# Shaping a minibinder against Clostridial TnpV

The target was the TnpV protein from Clostridia, possibly just one domain of it, and the starting design was a helical minibinder of 92 residues.

Target sequence: MGRKKEELSIFEQMGGTYTEKDGILYPNICIGEEETEAMQNTFSGKYGDLWKKYLKENQLERYYHLVHLGQLRQKAAEINEEANELLERIMQKYLQKHKPENPDSTMEMWQLREQAKAMAEEVVLQDVVYCYH

Starting binder: SNLSPEEREELKELRKAVITEMIKLAAALLNNDLEETEVIISHLLDLAGKSPRLKPFAKYVKEFREAFRNGDIEKAKDAFEKMQESRKAAFN

This is the structural model for those sequences.
Amino acid sequence: MGRKKEELSIFEQMGGTYTEKDGILYPNICIGEEETEAMQNTFSGKYGDLWKKYLKENQLERYYHLVHLGQLRQKAAEINEEANELLERIMQKYLQKHKPENPDSTMEMWQLREQAKAMAEEVVLQDVVYCYH
Amino acid sequence: SNLSPEEREELKELRKAVITEMIKLAAALLNNDLEETEVIISHLLDLAGKSPRLKPFAKYVKEFREAFRNGDIEKAKDAFEKMQESRKAAFN
């Protein structure tokens, strides 16, 4: 719902419009979305890139809002860091509880780490990556 | 083009920085944040000084600043539109 004319912001008085989401006002500004989106879709880590794809497919308004603000890449990098931190914590807990029968076996250790990663990644994707941010 | 790969990358980064500050400017104006508006105008002028391609842009940023300080909404609107036009032209 827009403001009264007497209470218009400077941007609105200049003929600008905005989009309101969750009580926050976002200016509508024409930035050439293809150019800005291309600049912001550089690699942001495995989980950051998965999150950007998830956001574009499931939360399209939020996706383009971040593109318009120039914040998509930074946010994706933050999500990637958070995801990797959670992954390591879950993997560490799994490996504390599941020990190799032969602690000198490099093959057993690889297998355990792959099992830990598979378990941890499922949680990370559900709890961090495939979520609104 | 006669630009080296390094010069092209520098122009891409400059374009991105200008666009980011333009978004921040619009947001500051939407929130009537007068102090932040002045800070962003200063940042835009600093960025514009990094390339002769941005000389027309710098001119319109200065016109916007004067209109903004004088409360001249119509001149501010005109200058803002010319800032958008000139920044696009500088990188095409």

The binder's first helix lay along an extended stretch of TnpV, with Ile19 and Ile23 against target Ile31, and Ala26, Ala27, Leu29 and Leu30 around target Phe11 and Pro27. Side chains from its third and fourth helices gathered about target Met14. All structures and binding effects described here were computed, not measured. Below, residues belong to the binder unless marked as the target's.

## 1. Position 26

Changing alanine 26 to tyrosine was expected to reduce affinity sharply. The alanine had nestled against target Phe11 and Pro27, and with tyrosine the complex could not be modelled reliably. Probably the ring had no room in so close an approach.

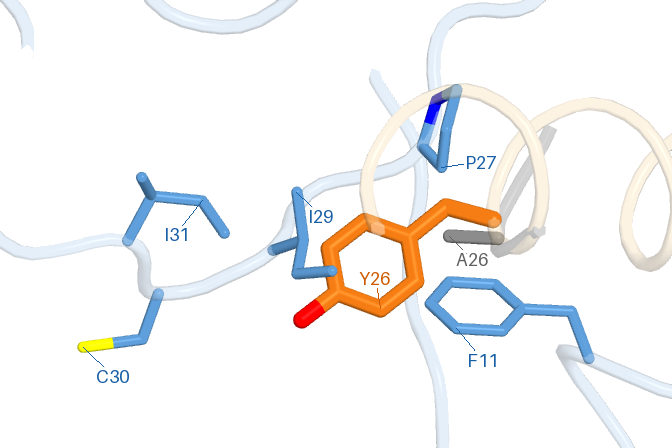
Alanine 26 (gray) to tyrosine (orange), overlaid on the earlier pose, with target Phe11, Pro27 and Ile29 to Ile31 in blue. In every panel, a dashed line is a polar contact in that particular model; a bond that most other predictions lack is treated as absent in the text.

## 2. Positions 23 and 34

Isoleucine 23 to proline, with leucine 34 to lysine, brought a large drop in predicted affinity. Ile23 had rested on target Ile31, while Leu34 only grazed target Ile10. No trustworthy pose emerged. A proline in mid-helix is the natural suspect, though the two substitutions were not separated.

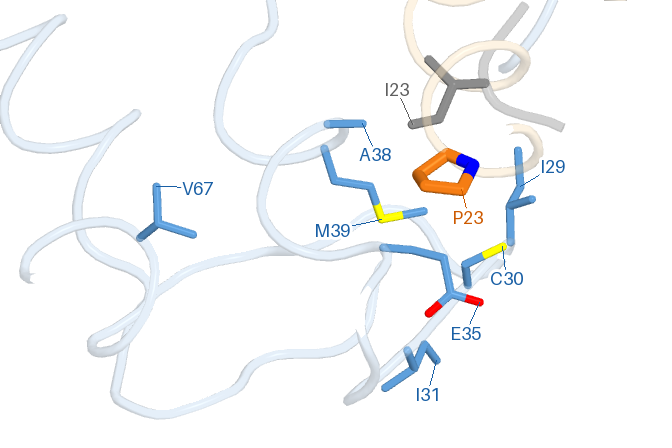
Isoleucine 23 to proline, near target Ile29, Ile31, Ala38 and Met39.

## 3. Position 76

Alanine 76 to methionine was expected to enhance affinity. Alanine had reached only target Met14, whereas the longer, flexible methionine also met target Ile10, presumably filling space between the two hydrophobic side chains. Thr20 gained contact with target Thr42 as well. This variant became the current lead.

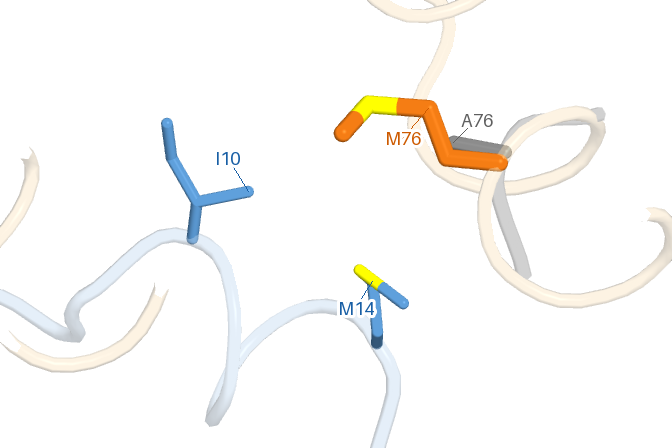
Alanine 76 to methionine beside target Ile10 and Met14, with the old binder overlaid on the new pose.

## 4. Position 16

With lysine 16 changed to asparagine, predicted affinity fell. The short, neutral amide gave up a salt bridge to target Glu37 and merely brushed target Ala38. Ile23 also left target Thr42 and Phe43, and Asp33 lost its salt bridge to target Lys56, so the cost may have arisen elsewhere. Lys16 stayed.

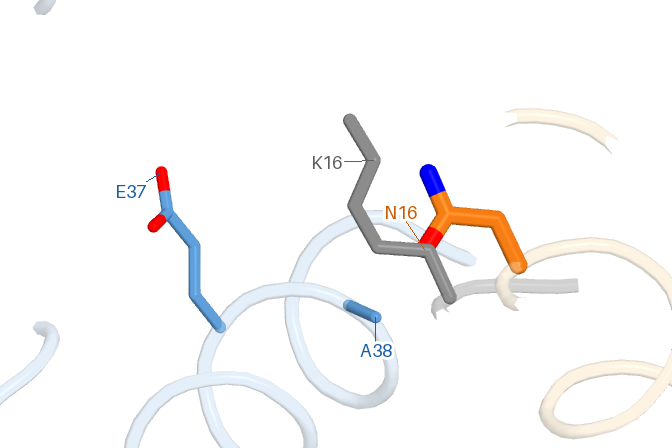
Lysine 16 to asparagine, with target Glu37 and Ala38.

## 5. Positions 27 and 77

Pairing alanine 27 to serine with lysine 77 to tyrosine left expected affinity about the same. Serine kept target Pro27 but lost target Phe43, and Leu29 slipped off target Met14. Tyrosine lay against that methionine as the lysine had, finding no new partner. Neither substitution was kept.

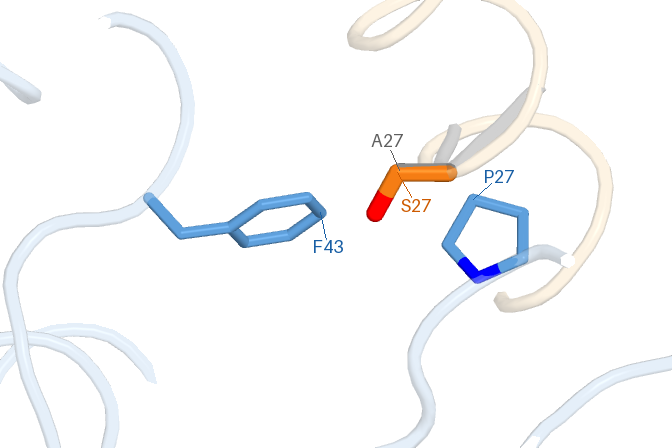
Alanine 27 to serine, with target Pro27 and Phe43.

## 6. Position 33

Aspartate 33 to leucine was expected to reduce affinity. From the loop after the first helix, the carboxylate had formed a salt bridge with target Lys56 and a hydrogen bond with target Tyr64. Leucine could make neither and found no stable contact, suggesting that this site rewards polar pairing. The aspartate remained.

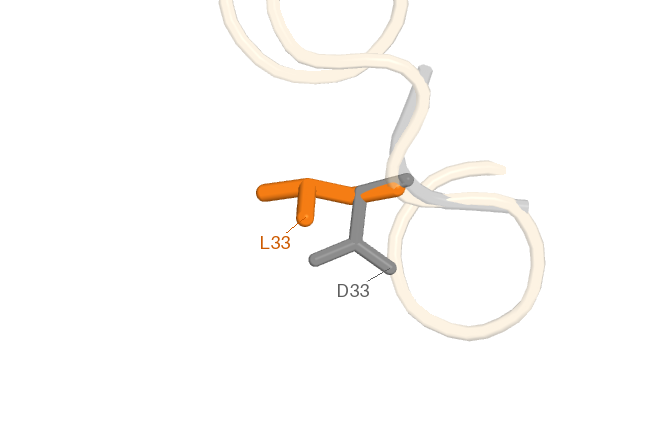
Aspartate 33 to leucine, with the old binder overlaid on the new pose and no target residue near enough to draw.

## 7. Positions 20 and 73

Little change in affinity was predicted for threonine 20 to leucine together with isoleucine 73 to valine. Position 20 let go of target Asn41 and Thr42, while valine retained target Gln13 and Met14 and added target Trp110. The binder shifted and traded salt bridges, so gains and losses may have cancelled. The current lead stood.

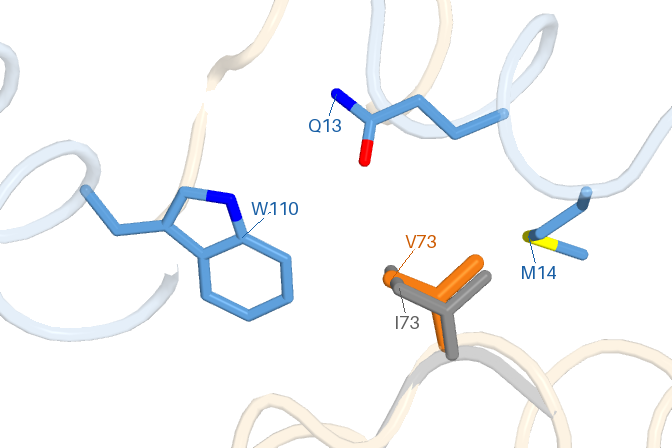
Isoleucine 73 to valine among target Gln13, Met14 and Trp110, with the old binder overlaid on the new pose.

## 8. Position 30

Substituting leucine 30 to tyrosine lowered expected affinity. Leucine had occupied a pocket formed by target Phe11, Glu12, Tyr18, Leu25 and Pro27. Tyrosine kept only target Tyr18 and Leu25, and the pose moved. The long, flat ring apparently could not seat itself like the branched leucine, which was retained.

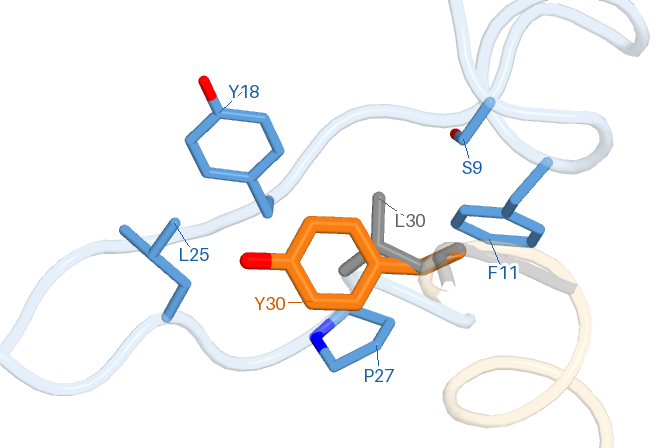
Leucine 30 to tyrosine near target Phe11, Tyr18, Leu25 and Pro27, with the old binder overlaid on the new pose.

## 9. Position 34

Leucine 34 to isoleucine made no appreciable difference to predicted affinity. Both isomers only skimmed target Ile10, so the shifted branch had little to act on. Leucine stayed.

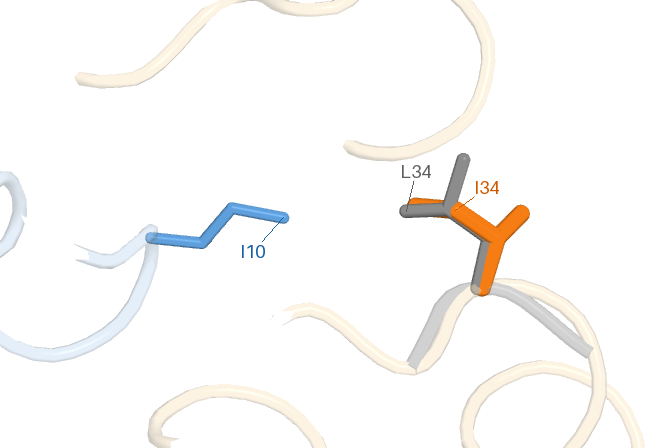
Leucine 34 to isoleucine, with target Ile10.

## 10. Positions 24 and 35

Lysine 24 to methionine, combined with glutamate 35 to isoleucine, was expected to enhance affinity greatly. Lysine had hardly reached target Thr42, whereas methionine lay against target Arg73. Isoleucine kept the contact with target Tyr64 but surrendered a hydrogen bond to target His68, and the Lys16 salt bridge to target Glu37 disappeared.

Removing a positive charge near an arginine could have helped, as could placing a hydrophobic group against a tyrosine ring, but neither substitution was tried alone. Both entered the current lead.

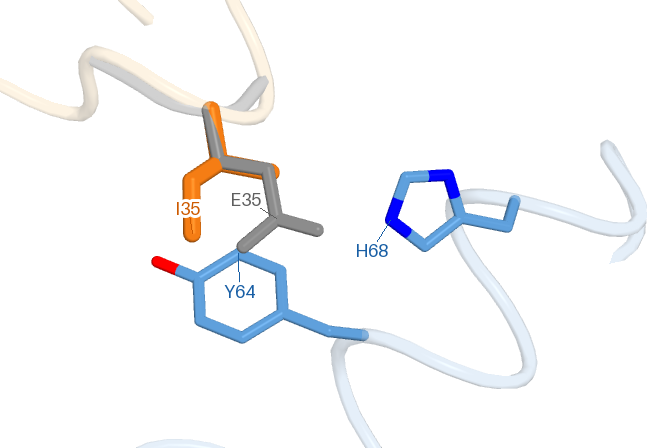
Glutamate 35 to isoleucine, with target Tyr64 and His68.

## 11. Position 27

Predicted affinity declined when alanine 27 was changed to glycine. The methyl group had touched target Pro27 and Phe43, and without it only a faint contact with the proline survived. Glycine also tends to loosen helices. Since serine had been tolerated, a small side chain seemed better than none, and alanine was kept.

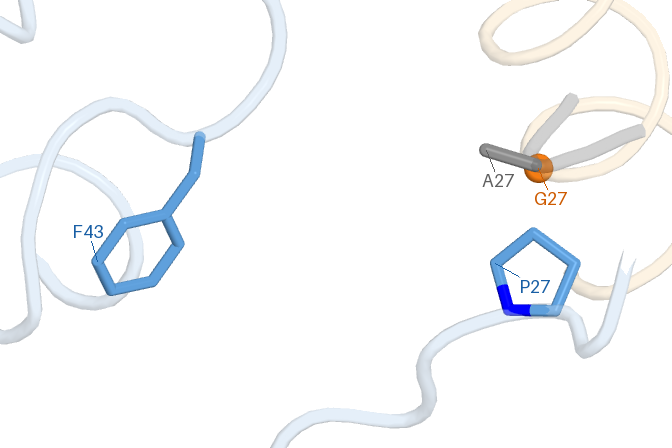
Alanine 27 to glycine, with target Pro27 and Phe43.

## 12. Position 30

Leucine 30 to aspartate was expected to reduce affinity severely. Aspartate hydrogen-bonded to target Ser9 and Tyr18, but abandoned most of the hydrophobic pocket and sat near the like charge of target Glu12. Ile19 and Ile23 also came off target Ile31. As with tyrosine, failure to fill the pocket was the likely cause, and the variant was dropped.

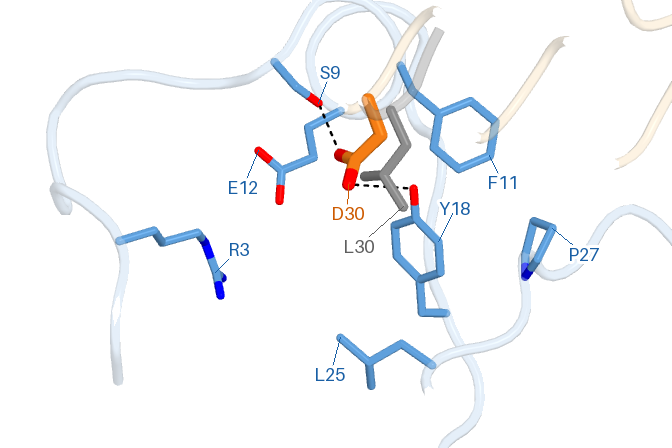
Leucine 30 to aspartate, with target Ser9, Phe11, Glu12, Tyr18, Leu25 and Pro27.

## 13. Position 24

Expected affinity held roughly steady with methionine 24 to isoleucine. The shorter side chain exchanged target Arg73 for target Thr42, suggesting that either uncharged, hydrophobic residue would serve. Methionine remained.

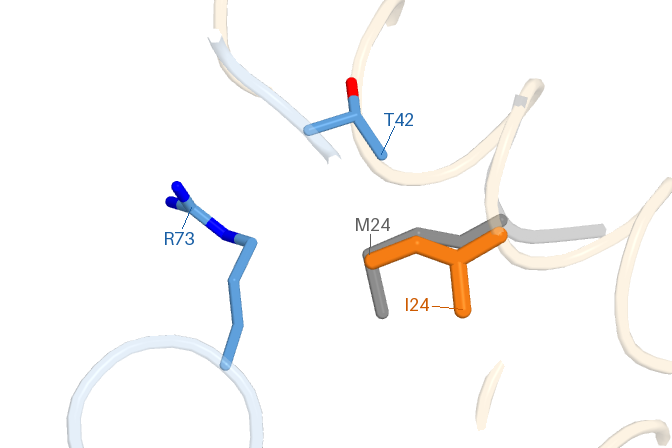
Methionine 24 to isoleucine, with target Thr42 and Arg73.

## 14. Positions 23 and 36

For isoleucine 23 to valine plus glutamate 36 to glutamine, the prediction was a steep loss of affinity. Valine, one carbon shorter, kept target Ile31, Thr42 and Phe43 but no longer reached target Ala38 or Met39. Glutamine preserved the hydrogen bond to target Tyr63 and the contact with target Val67. Thinner packing or the missing negative charge could have been responsible, and both substitutions were discarded.

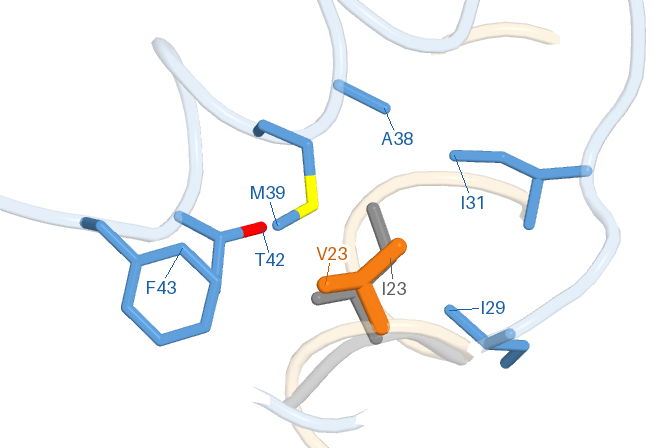
Isoleucine 23 to valine, among target Ile31, Ala38, Met39, Thr42 and Phe43.

## 15. Position 29

Leucine 29 to lysine was expected to weaken binding considerably. Leucine had lain against target Ile10, Phe11 and Met14 while its backbone hydrogen-bonded to the backbones of the first two. Lysine still touched those two but lost both the hydrogen bonds and target Met14. A charge in this hydrophobic cluster probably disturbed the main-chain pairing, and leucine stayed.

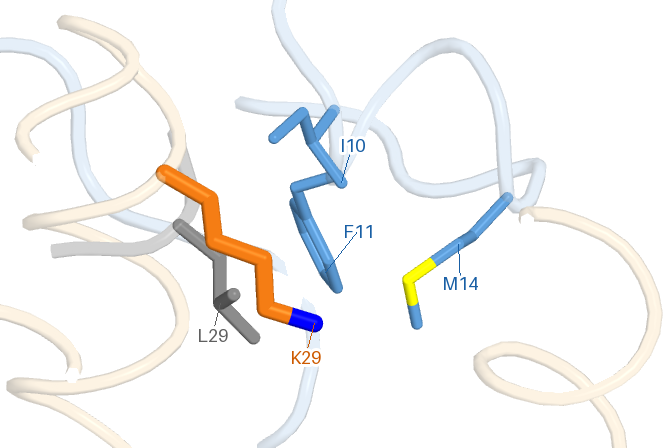
Leucine 29 to lysine, with target Ile10, Phe11 and Met14.

## 16. Positions 36 and 77

Together, glutamate 36 to lysine and lysine 77 to leucine cut predicted affinity substantially. Lys36 lost target Tyr63 and Val67 and brought a positive charge near target Arg73. Leu77 scarcely reached target Met14, and the first helix released target Ile31. Repulsion was a plausible contributor, though not an isolated one. The current lead was unchanged.

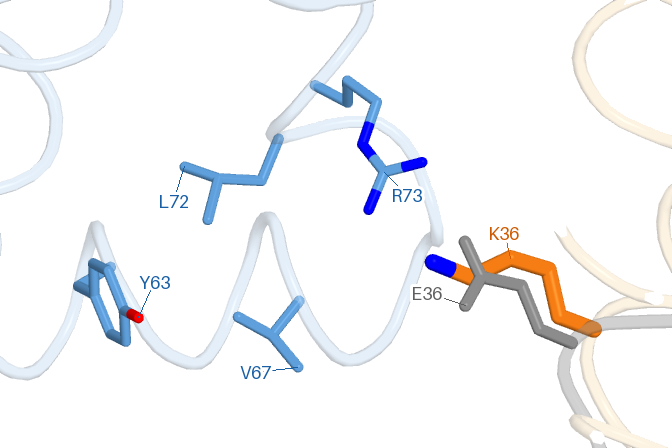
Glutamate 36 to lysine, with target Tyr63, Val67, Leu72 and Arg73.

## 17. Position 84

An enhancement of affinity was expected from glutamine 84 to lysine. Both residues hydrogen-bonded to the backbone of target Cys30, so the local contacts did not explain the gain, although a charged donor may bond more strongly. Elsewhere, Arg15 paired with target Glu33, Thr20 met target Arg73, and Ile23 reached target Ile29. This variant became the current lead.

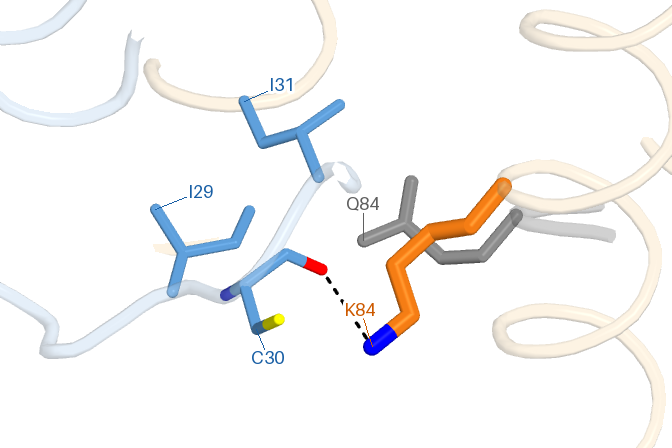
Glutamine 84 to lysine, with target Ile29, Cys30 and Ile31.

## 18. Position 27

Alanine 27 to serine, now on its own, had essentially no effect on predicted affinity. Serine maintained contact with both target Pro27 and Phe43, again suggesting that a small side chain was enough. Alanine was retained.

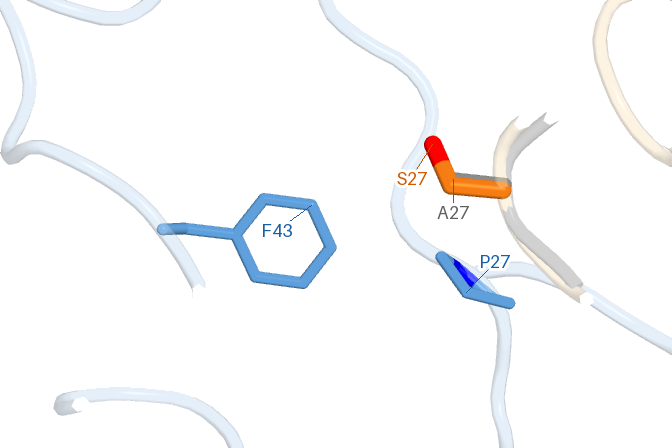
Alanine 27 to serine, beside target Pro27 and Phe43.

## 19. Position 33

Changing aspartate 33 to isoleucine was expected to reduce affinity drastically. Isoleucine leaned on target Lys56, but the salt bridge and the hydrogen bond to target Tyr64 were gone, and Lys84 lost its bond to target Cys30. As with leucine, hydrophobic bulk seemed unable to replace the carboxylate, and the variant was set aside.

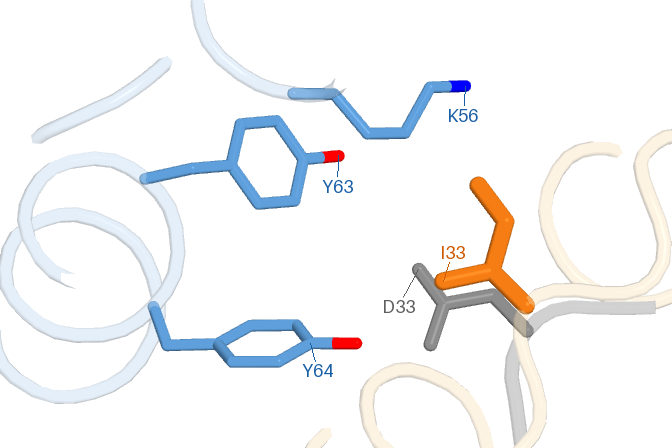
Aspartate 33 to isoleucine, with target Lys56, Tyr63 and Tyr64.

## The final design

The best design overall was variant 17, carrying lysine 24 to methionine, glutamate 35 to isoleucine, alanine 76 to methionine and glutamine 84 to lysine. Its interface was modelled with confidence, and its expected affinity was far above that of the start.

Final binder: SNLSPEEREELKELRKAVITEMIMLAAALLNNDLIETEVIISHLLDLAGKSPRLKPFAKYVKEFREAFRNGDIEKMKDAFEKMKESRKAAFN

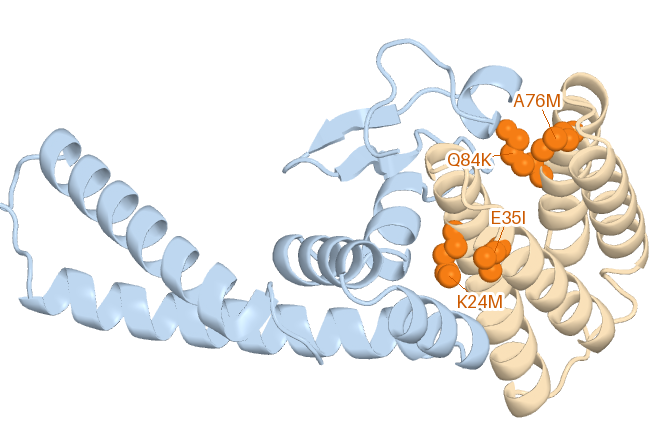
The final complex, with the target pale blue, the binder pale orange and the substituted side chains as orange spheres.

## What TnpV wants from a binder

The predictions favored a closely fitted first helix. Leu29 paired its backbone with target Ile10 and Phe11, and Leu30 filled the pocket by target Tyr18, Leu25 and Pro27. Positions 26 and 27 suited small side chains, with alanine at the first and alanine or serine at the second. Ile23 made broad hydrophobic contact, though it was only ever replaced alongside another residue.

Around that core, the predictions favored methionine at 76 against target Ile10 and Met14, hydrophobic residues at 24 and 35 as a pair, and lysine at 84 by the backbone of target Cys30. They also favored keeping Lys16, the carboxylate of Asp33 facing target Lys56 and Tyr64 and, less certainly, Glu36 by target Tyr63.

Predicted affinity suffered from an aromatic ring at 26 or 30, a charge at 29 or 30, glycine at 27 and a hydrophobic residue at 33. Proline at 23 and lysine at 36 also looked worth avoiding, on the evidence of paired substitutions alone.